# Mutating a minibinder against Spiroplasma RecU

The target was the Holliday junction resolvase RecU from Spiroplasma.

Target sequence: MTKSYFKTKTGCDYYGLYQGHYIEFESKESNQQKFNLNNFKTHQLQQLALVHNHHGISFIIIYFHYYDRYFILSYQKLIEWIKLMSTKQIPLLYFIENGHELFLVFPNFLDFEPILNQLINYI

Starting binder: DEEFLVFIEELEDGRKKVIIKDEDDNVLLEAESPNRPSRVTSPDGRIEVWFTSTGTPLVLFKRN

Computed backbone of the complex, before any changes:
């Protein structure tokens, strides 16, 4: 029997546990062809950074309404864009090349397993 | 602040069982893996357990 405890305090929208790893993520949406970094509040990015720096799994899930597509982007890849690019608009291609697309799997849930397993390997 | 306790147990047949309790030992969610992709949600929608095809649990809490 494995026992873990969690507190409900300020942080990202979702937190949890996967294979003994702490997880936190934000759920975001875009009605445009790009994702605007102004969608983030400062505390959200700070919390993702905190989780990442303490060896947890932190990421965003984004839904692009225009494309009807879902992506996971790890905190590491998100911060790489912020540090290297001057624009606050992240194009779809960045999510395709540096993120992980999520697809609906029966019964009605997103196929997170291969992506989370991959994220665990790179923390 | 609410605190949750997560218990993950392997059953004799290799399936996983997840029990989530509050501080007062009340069971908030109890789920067993069906060995296929599945999702179990608490009545208030704040706790979810997602099982993979192999029965691996992902436990999620929605923050206020």
């Amino acid at each position: 029997m494995t026992k873990s405890y969690f507190k409900t305090k300020t942080g990202c929208d979702y937190y949890g546990l996967y294979q003994g790893h702490y997880i936190e993520f934000e759920s975001k949406e875009s009605n445009q062809q790009k994702f605007n970094l102004n969608n983030f509040k400062t505390h959200q990015l700070q919390q993702l950074a905190l989780v990442h720096n303490h060896h947890g799994i932190s990421f965003i899930i984004i839904y692009f309404h225009y494309y009807d597509r879902y992506f996971i982007l790890s905190y590491q890849k998100l911060i790489e864009w912020i540090k290297l690019m001057s624009t606050k608009q992240i194009p779809l291609l960045y999510f395709i090349e540096n993120g992980h697309e999520l697809f609906l799997v029966f019964p009605n849930f997103l196929d997170f397993e291969p992506i989370l397993n991959q994220l665990i390997n790179y923390i | 602040d609410e605190e949750f306790l997560v218990f993950i147990e392997e059953l004799e047949d290799g399936r996983k069982k997840v029990i989530i309790k509050d501080e007062d030992d009340n069971v908030l969610l109890e789920a067993e893996s069906p060995n296929r992709p599945s999702r179990v949600t608490s009545p208030d929608g704040r706790i979810e357990v997602w099982f993979t095809s192999t029965g691996t649990p992902l436990v999620l809490f929605k923050r206020n």

All structures and binding changes here were predicted by computer, not measured.

## Strand 6 and its neighbours

In trial 1, the binder mutations I8R+R63E were predicted to bind far worse than the starting design. Binder R63 had lain against target T10, G11 and Y15, hydrogen-bonded to the C12 backbone and formed a salt bridge with E24. Of these contacts, glutamate kept only T10, although the backbone bond to target D13 survived. Since binder R8 preserved its backbone bond to target T2, the charge reversal near acidic E24 seemed the likelier cause.

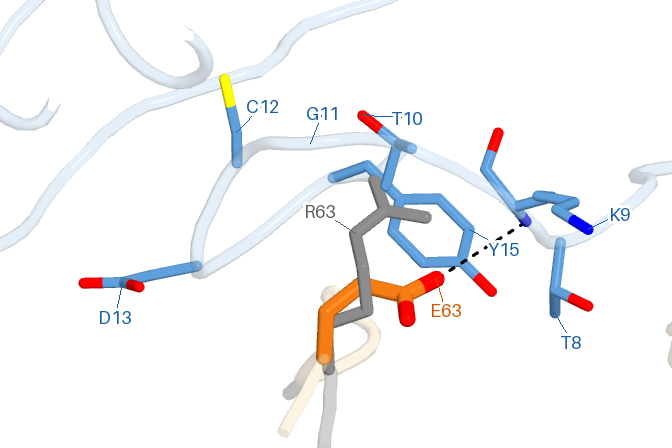
Binder R63E near target T10, D13 and Y15, with the old side chain gray, the new one orange and target residues blue. These views use one predicted model apiece and draw its polar contacts as dashes; the text counts only contacts that most of the models share.

Trial 2, L60F+F61I+R63K, underperformed the starting design by a wide margin in silico. Binder L60 had only grazed the target, whereas F61 had rested against target F6 and Y15. Isoleucine lacks that ring, and lysine offers fewer hydrogen bonds than arginine. However, the variant could not be placed reliably, so its contacts were unknown.

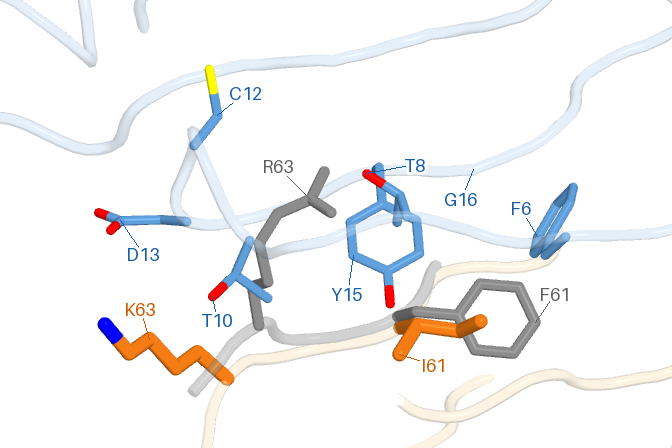
Binder R63K and F61I near target F6, D13 and Y15.

Trial 3 combined S38T+L58K+R63E and was predicted to weaken binding greatly, with no dependable binding arrangement. Binder S38 had merely brushed target F109, but L58 had occupied a hydrophobic patch formed by target Y18, F112 and L116. Burying lysine there would probably be costly, though the charge reversal at 63 could also have been responsible.

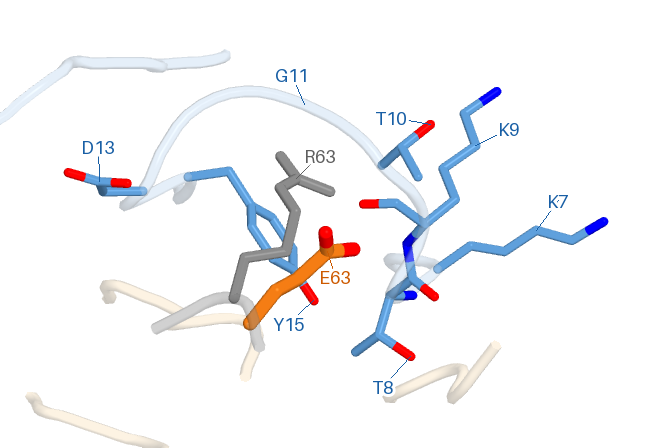
Binder R63E near target T10, D13 and Y15, with the variant laid onto the earlier design's pose.

F4M+P37A+L58F, in trial 4, left predicted binding about the same. Binder F58 kept leucine's partners and also reached target I23, suggesting room for a larger hydrophobe. Binder M4 retained the backbone bond to target F6, while A37 lost most of proline's contact with target F109. Small gains and losses may have cancelled.

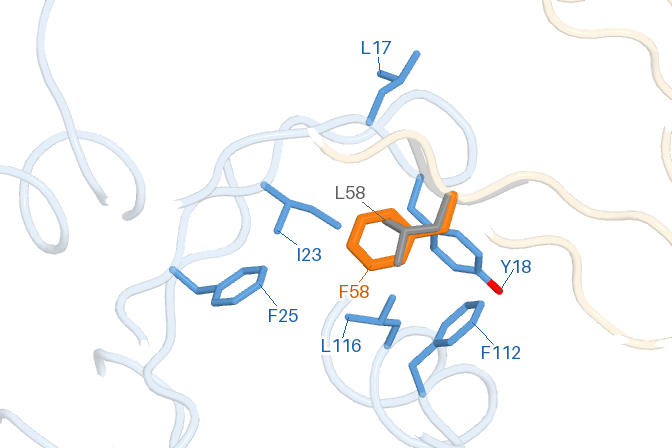
Binder L58F among target Y18, I23, F112 and L116.

In trial 5, E9M+F61W was predicted to bind much worse. Binder position 9 only skimmed target M1, before and after. Binder W61 kept the contacts with target F6 and Y15, including the backbone bond, and added G16. The larger ring may have fitted awkwardly, but the contacts did not explain the loss.

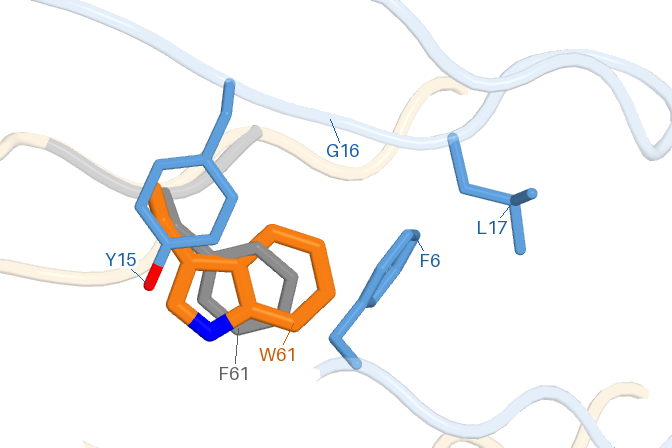
Binder F61W beside target F6, Y15 and G16.

Trial 6, L58Q+K62R, fell far short of the starting design in silico, and its placement was uncertain. Binder K62 had lain against target Y14, and arginine would conserve its charge. Glutamine at 58 was the stronger suspect, since it would bring a polar amide into the target's hydrophobic patch.

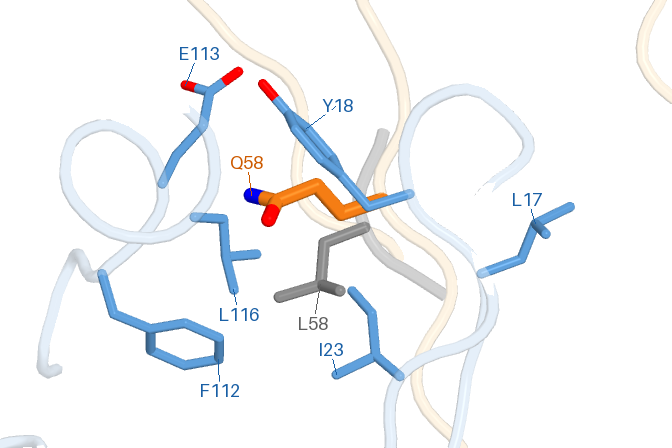
Binder L58Q near target Y18, F112 and L116.

## Strand 1 and position 56

Trial 7 tested F4L+F7E, and predicted binding barely changed. Binder L4 still bonded to target F6 through the backbone, an interaction that needs no particular side chain. Binder E7 gave up target M1 but stayed against K3. Neither phenylalanine ring appeared essential.

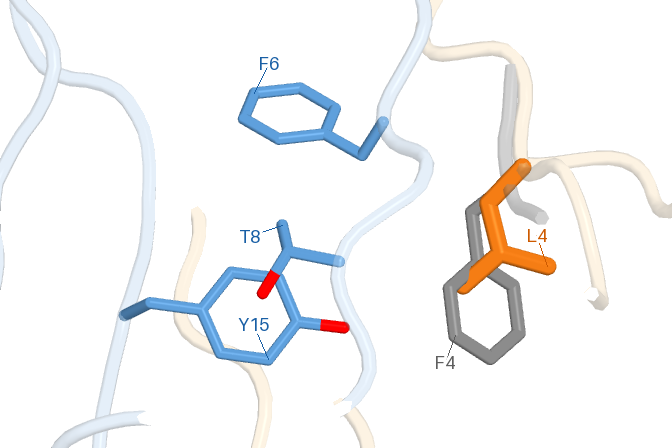
Binder F4L near target F6, T8 and Y15.

With I8Y+T56W, trial 8 was predicted to weaken binding. Binder I8 had made a backbone bond to target T2; tyrosine lost it and only brushed L17. Binder T56 had touched target Y18 and Q19, whereas tryptophan kept just Q19. Either large ring could have been a poor fit.

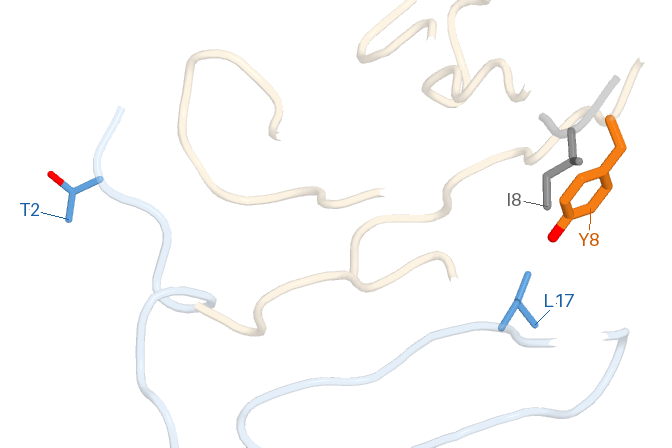
Binder I8Y near target T2 and L17.

Trial 9, D25G+T56A, performed about as well as the starting design in silico. Binder position 25 had no lasting target contact in either form. Binder A56 scarcely reached target Y18 and Q19, suggesting that threonine's contacts there had contributed little.

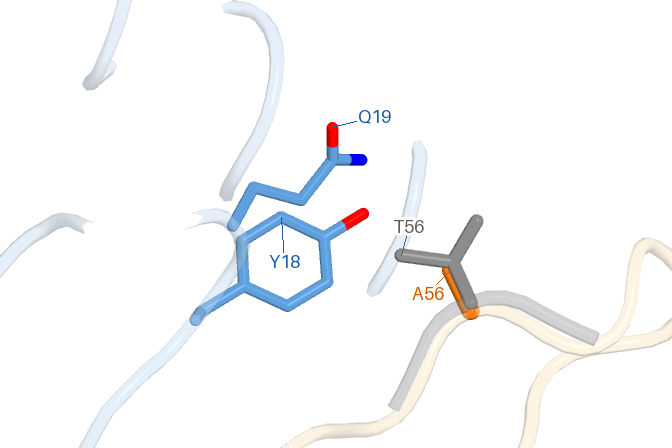
Binder T56A beside target Y18 and Q19.

In trial 10, F4K+F7L+P34G was predicted to bind better, and it replaced the starting sequence as the working design. Binder K4 maintained the backbone bond to target F6, L7 kept target K3 while losing M1, and position 34 remained without steady contact. No new interaction accounted for the gain, and no single mutation could be credited.

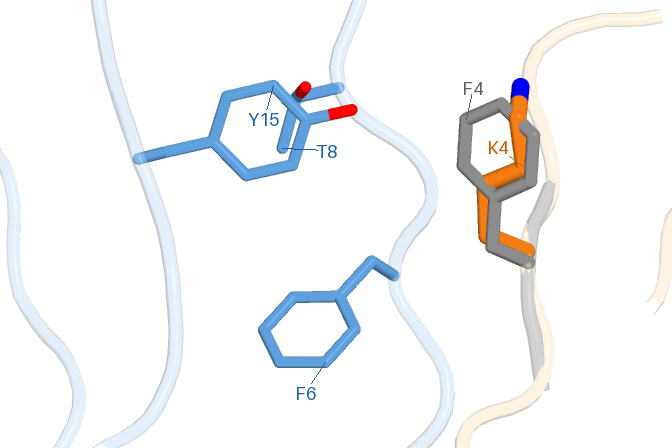
Binder F4K near target F6, T8 and Y15.

Trial 11 added K4Y+L5F, with essentially no predicted change from the working design. Binder Y4 made the same backbone bond, and F5 lay against target Y5 as leucine had. Binder D1 gained a salt bridge to target K7, while binder E2 and E3 gained hydrogen bonds to target Y15 and Y5. Such polar contacts compete with water, which may explain their small effect. Neither mutation was kept.

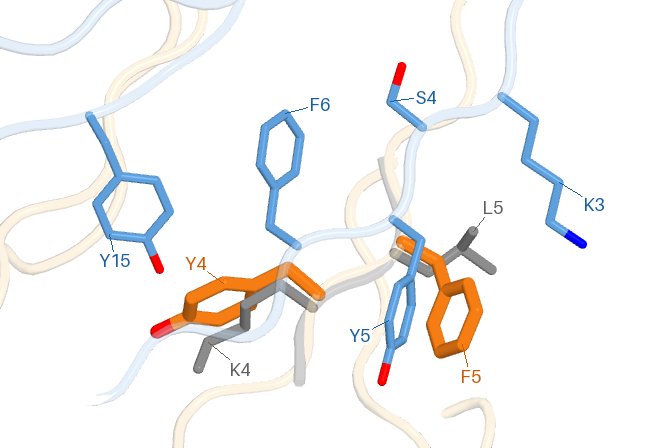
Binder K4Y and L5F along target Y5, F6 and Y15.

## Around the target's F112 helix

T52S+T56I outperformed the working design in silico in trial 12, and both mutations were carried forward. Binder S52 preserved threonine's contacts with target F112 and E113 and added a hydrogen bond to E113, as did the unchanged binder T54. Binder I56 kept target Y18 and Q19 and also reached E113. The smaller serine may have let the hydroxyl groups approach the carboxylate while isoleucine filled space alongside, but the two mutations were not tested separately.

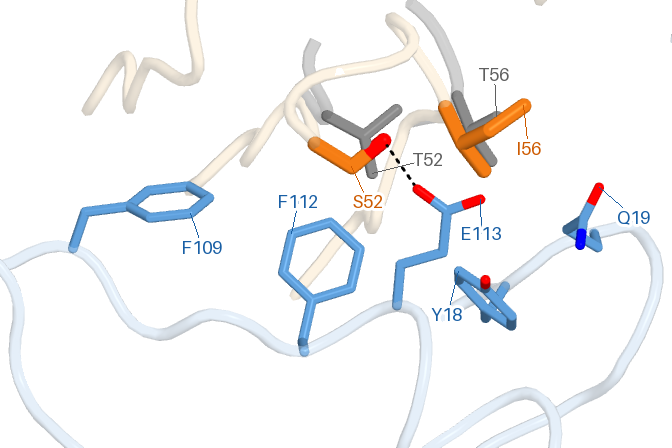
Binder T56I and T52S near target Y18, Q19, F112 and E113.

Trial 13, K4P+L58V+K62R, was predicted to bind far worse than the new working design. Binder V58 still met the hydrophobic patch, and R62 still lay against target Y14. Binder P4, however, lost the backbone bond to target F6. The bond from binder V6 to target S4 also vanished, as did packing of binder E3 and L5 against target K7 and Y5. Proline has no backbone NH and fits strands poorly, so it probably disrupted the pairing.

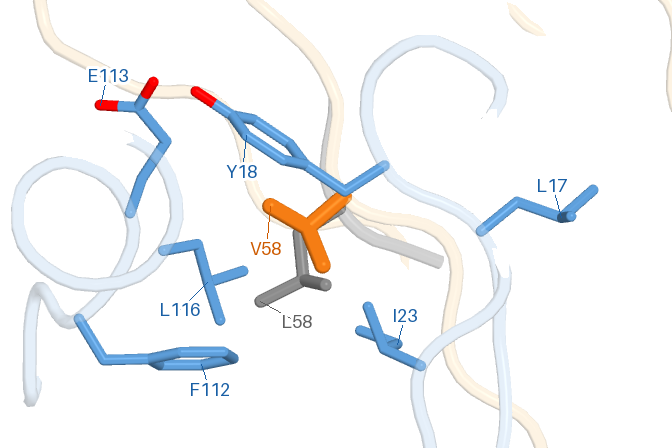
Binder L58V near target Y18, F112 and L116.

## The side chains along target M1 to Y5

In trial 14, L5F+L7F roughly matched the working design in silico. Binder F5 added target K3 to its contact with Y5, F7 regained target M1 alongside K3, and binder E3 picked up target Y5. Extra contact along this stretch apparently counted for little.

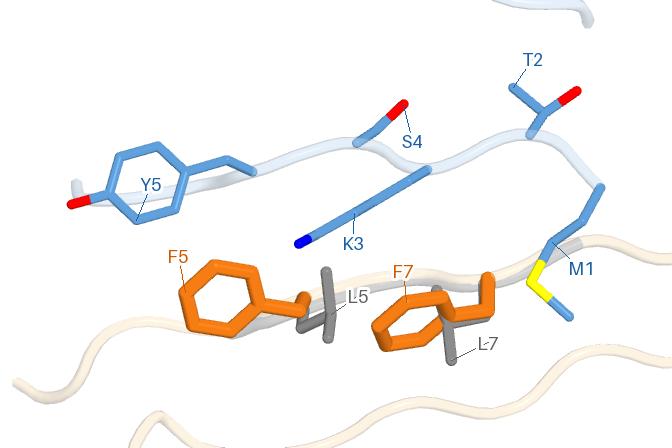
Binder L5F and L7F along target M1, K3 and Y5.

Predicted binding also held level in trial 15, with L5F+L7F+S38F. Binder F5 again touched target K3 and Y5, while F7 kept only K3. Despite its size, binder F38 grazed target F109 just as serine had, so the ring seemed to find little to pack against.

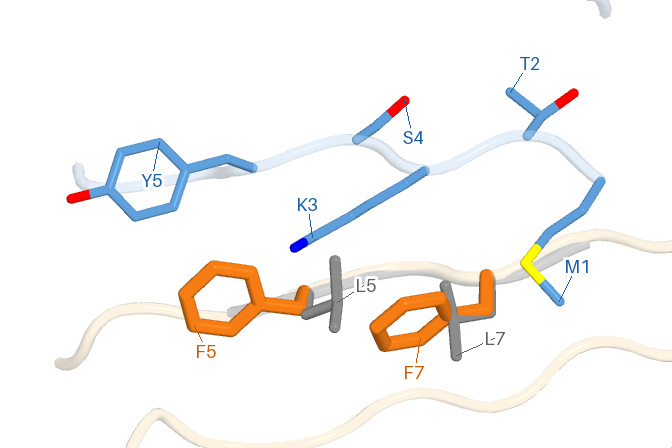
Binder L5F and L7F beside target K3, S4 and Y5.

Trial 16, L5F+S38F+T54R, neither strengthened nor weakened predicted binding appreciably. Binder F5 stayed on target Y5, and F38 remained marginal. Binder R54 replaced threonine's hydrogen bond to target E113 with a salt bridge, apparently an even trade. The working design stayed as it was.

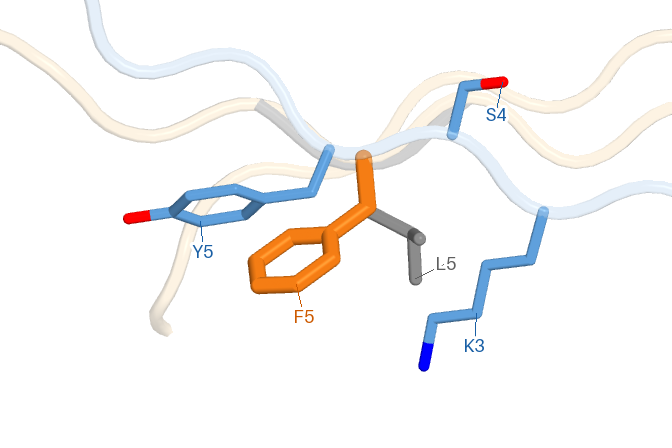
Binder L5F near target K3, S4 and Y5.

## The whole interface

The best design came from trial 12 and carried F4K+F7L+P34G+T52S+T56I. It was predicted to bind better than the start, and its interface was modelled with confidence.

Final binder: DEEKLVLIEELEDGRKKVIIKDEDDNVLLEAESGNRPSRVTSPDGRIEVWFSSTGIPLVLFKRN

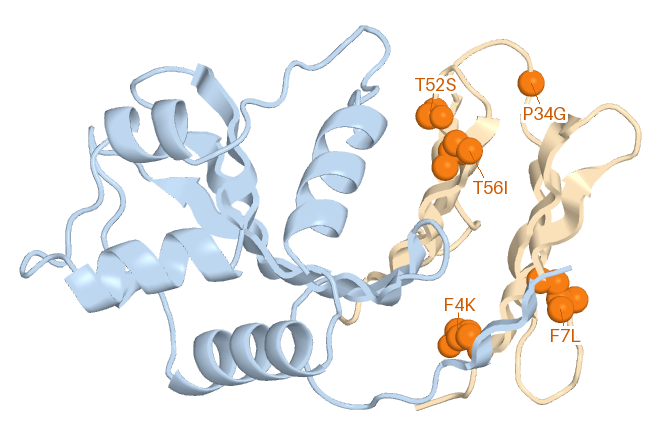
The final complex, with the target pale blue, the binder pale orange and side chains that differ from the start as orange spheres.

The predictions favored a binder that paired backbones with the target along two stretches: binder 4, 6 and 8 with target F6, S4 and T2, and binder 59, 61 and 63 with target L17, Y15 and D13. Side chains at binder 4, 5 and 7 could vary considerably, apart from proline at 4.

Hydrophobic packing accompanied this pairing. The favored designs had leucine at binder 58 against target Y18, F112 and L116, with phenylalanine also tolerated. They retained binder W50, never mutated, against target F109 and F112, and binder F61 against target F6 and Y15. Among polar contacts, the predictions favored arginine at binder 63 for target E24 and the T10–C12 loop, and hydrogen-bond donors at binder 52 and 54 for target E113, with isoleucine at 56 alongside.

The changes to avoid were proline at binder 4, polar or charged residues at 58, replacement of F61 or R63, and large rings at 8 and 56. Each appeared only in combination with other mutations, so these cautions remained inferences from the predictions.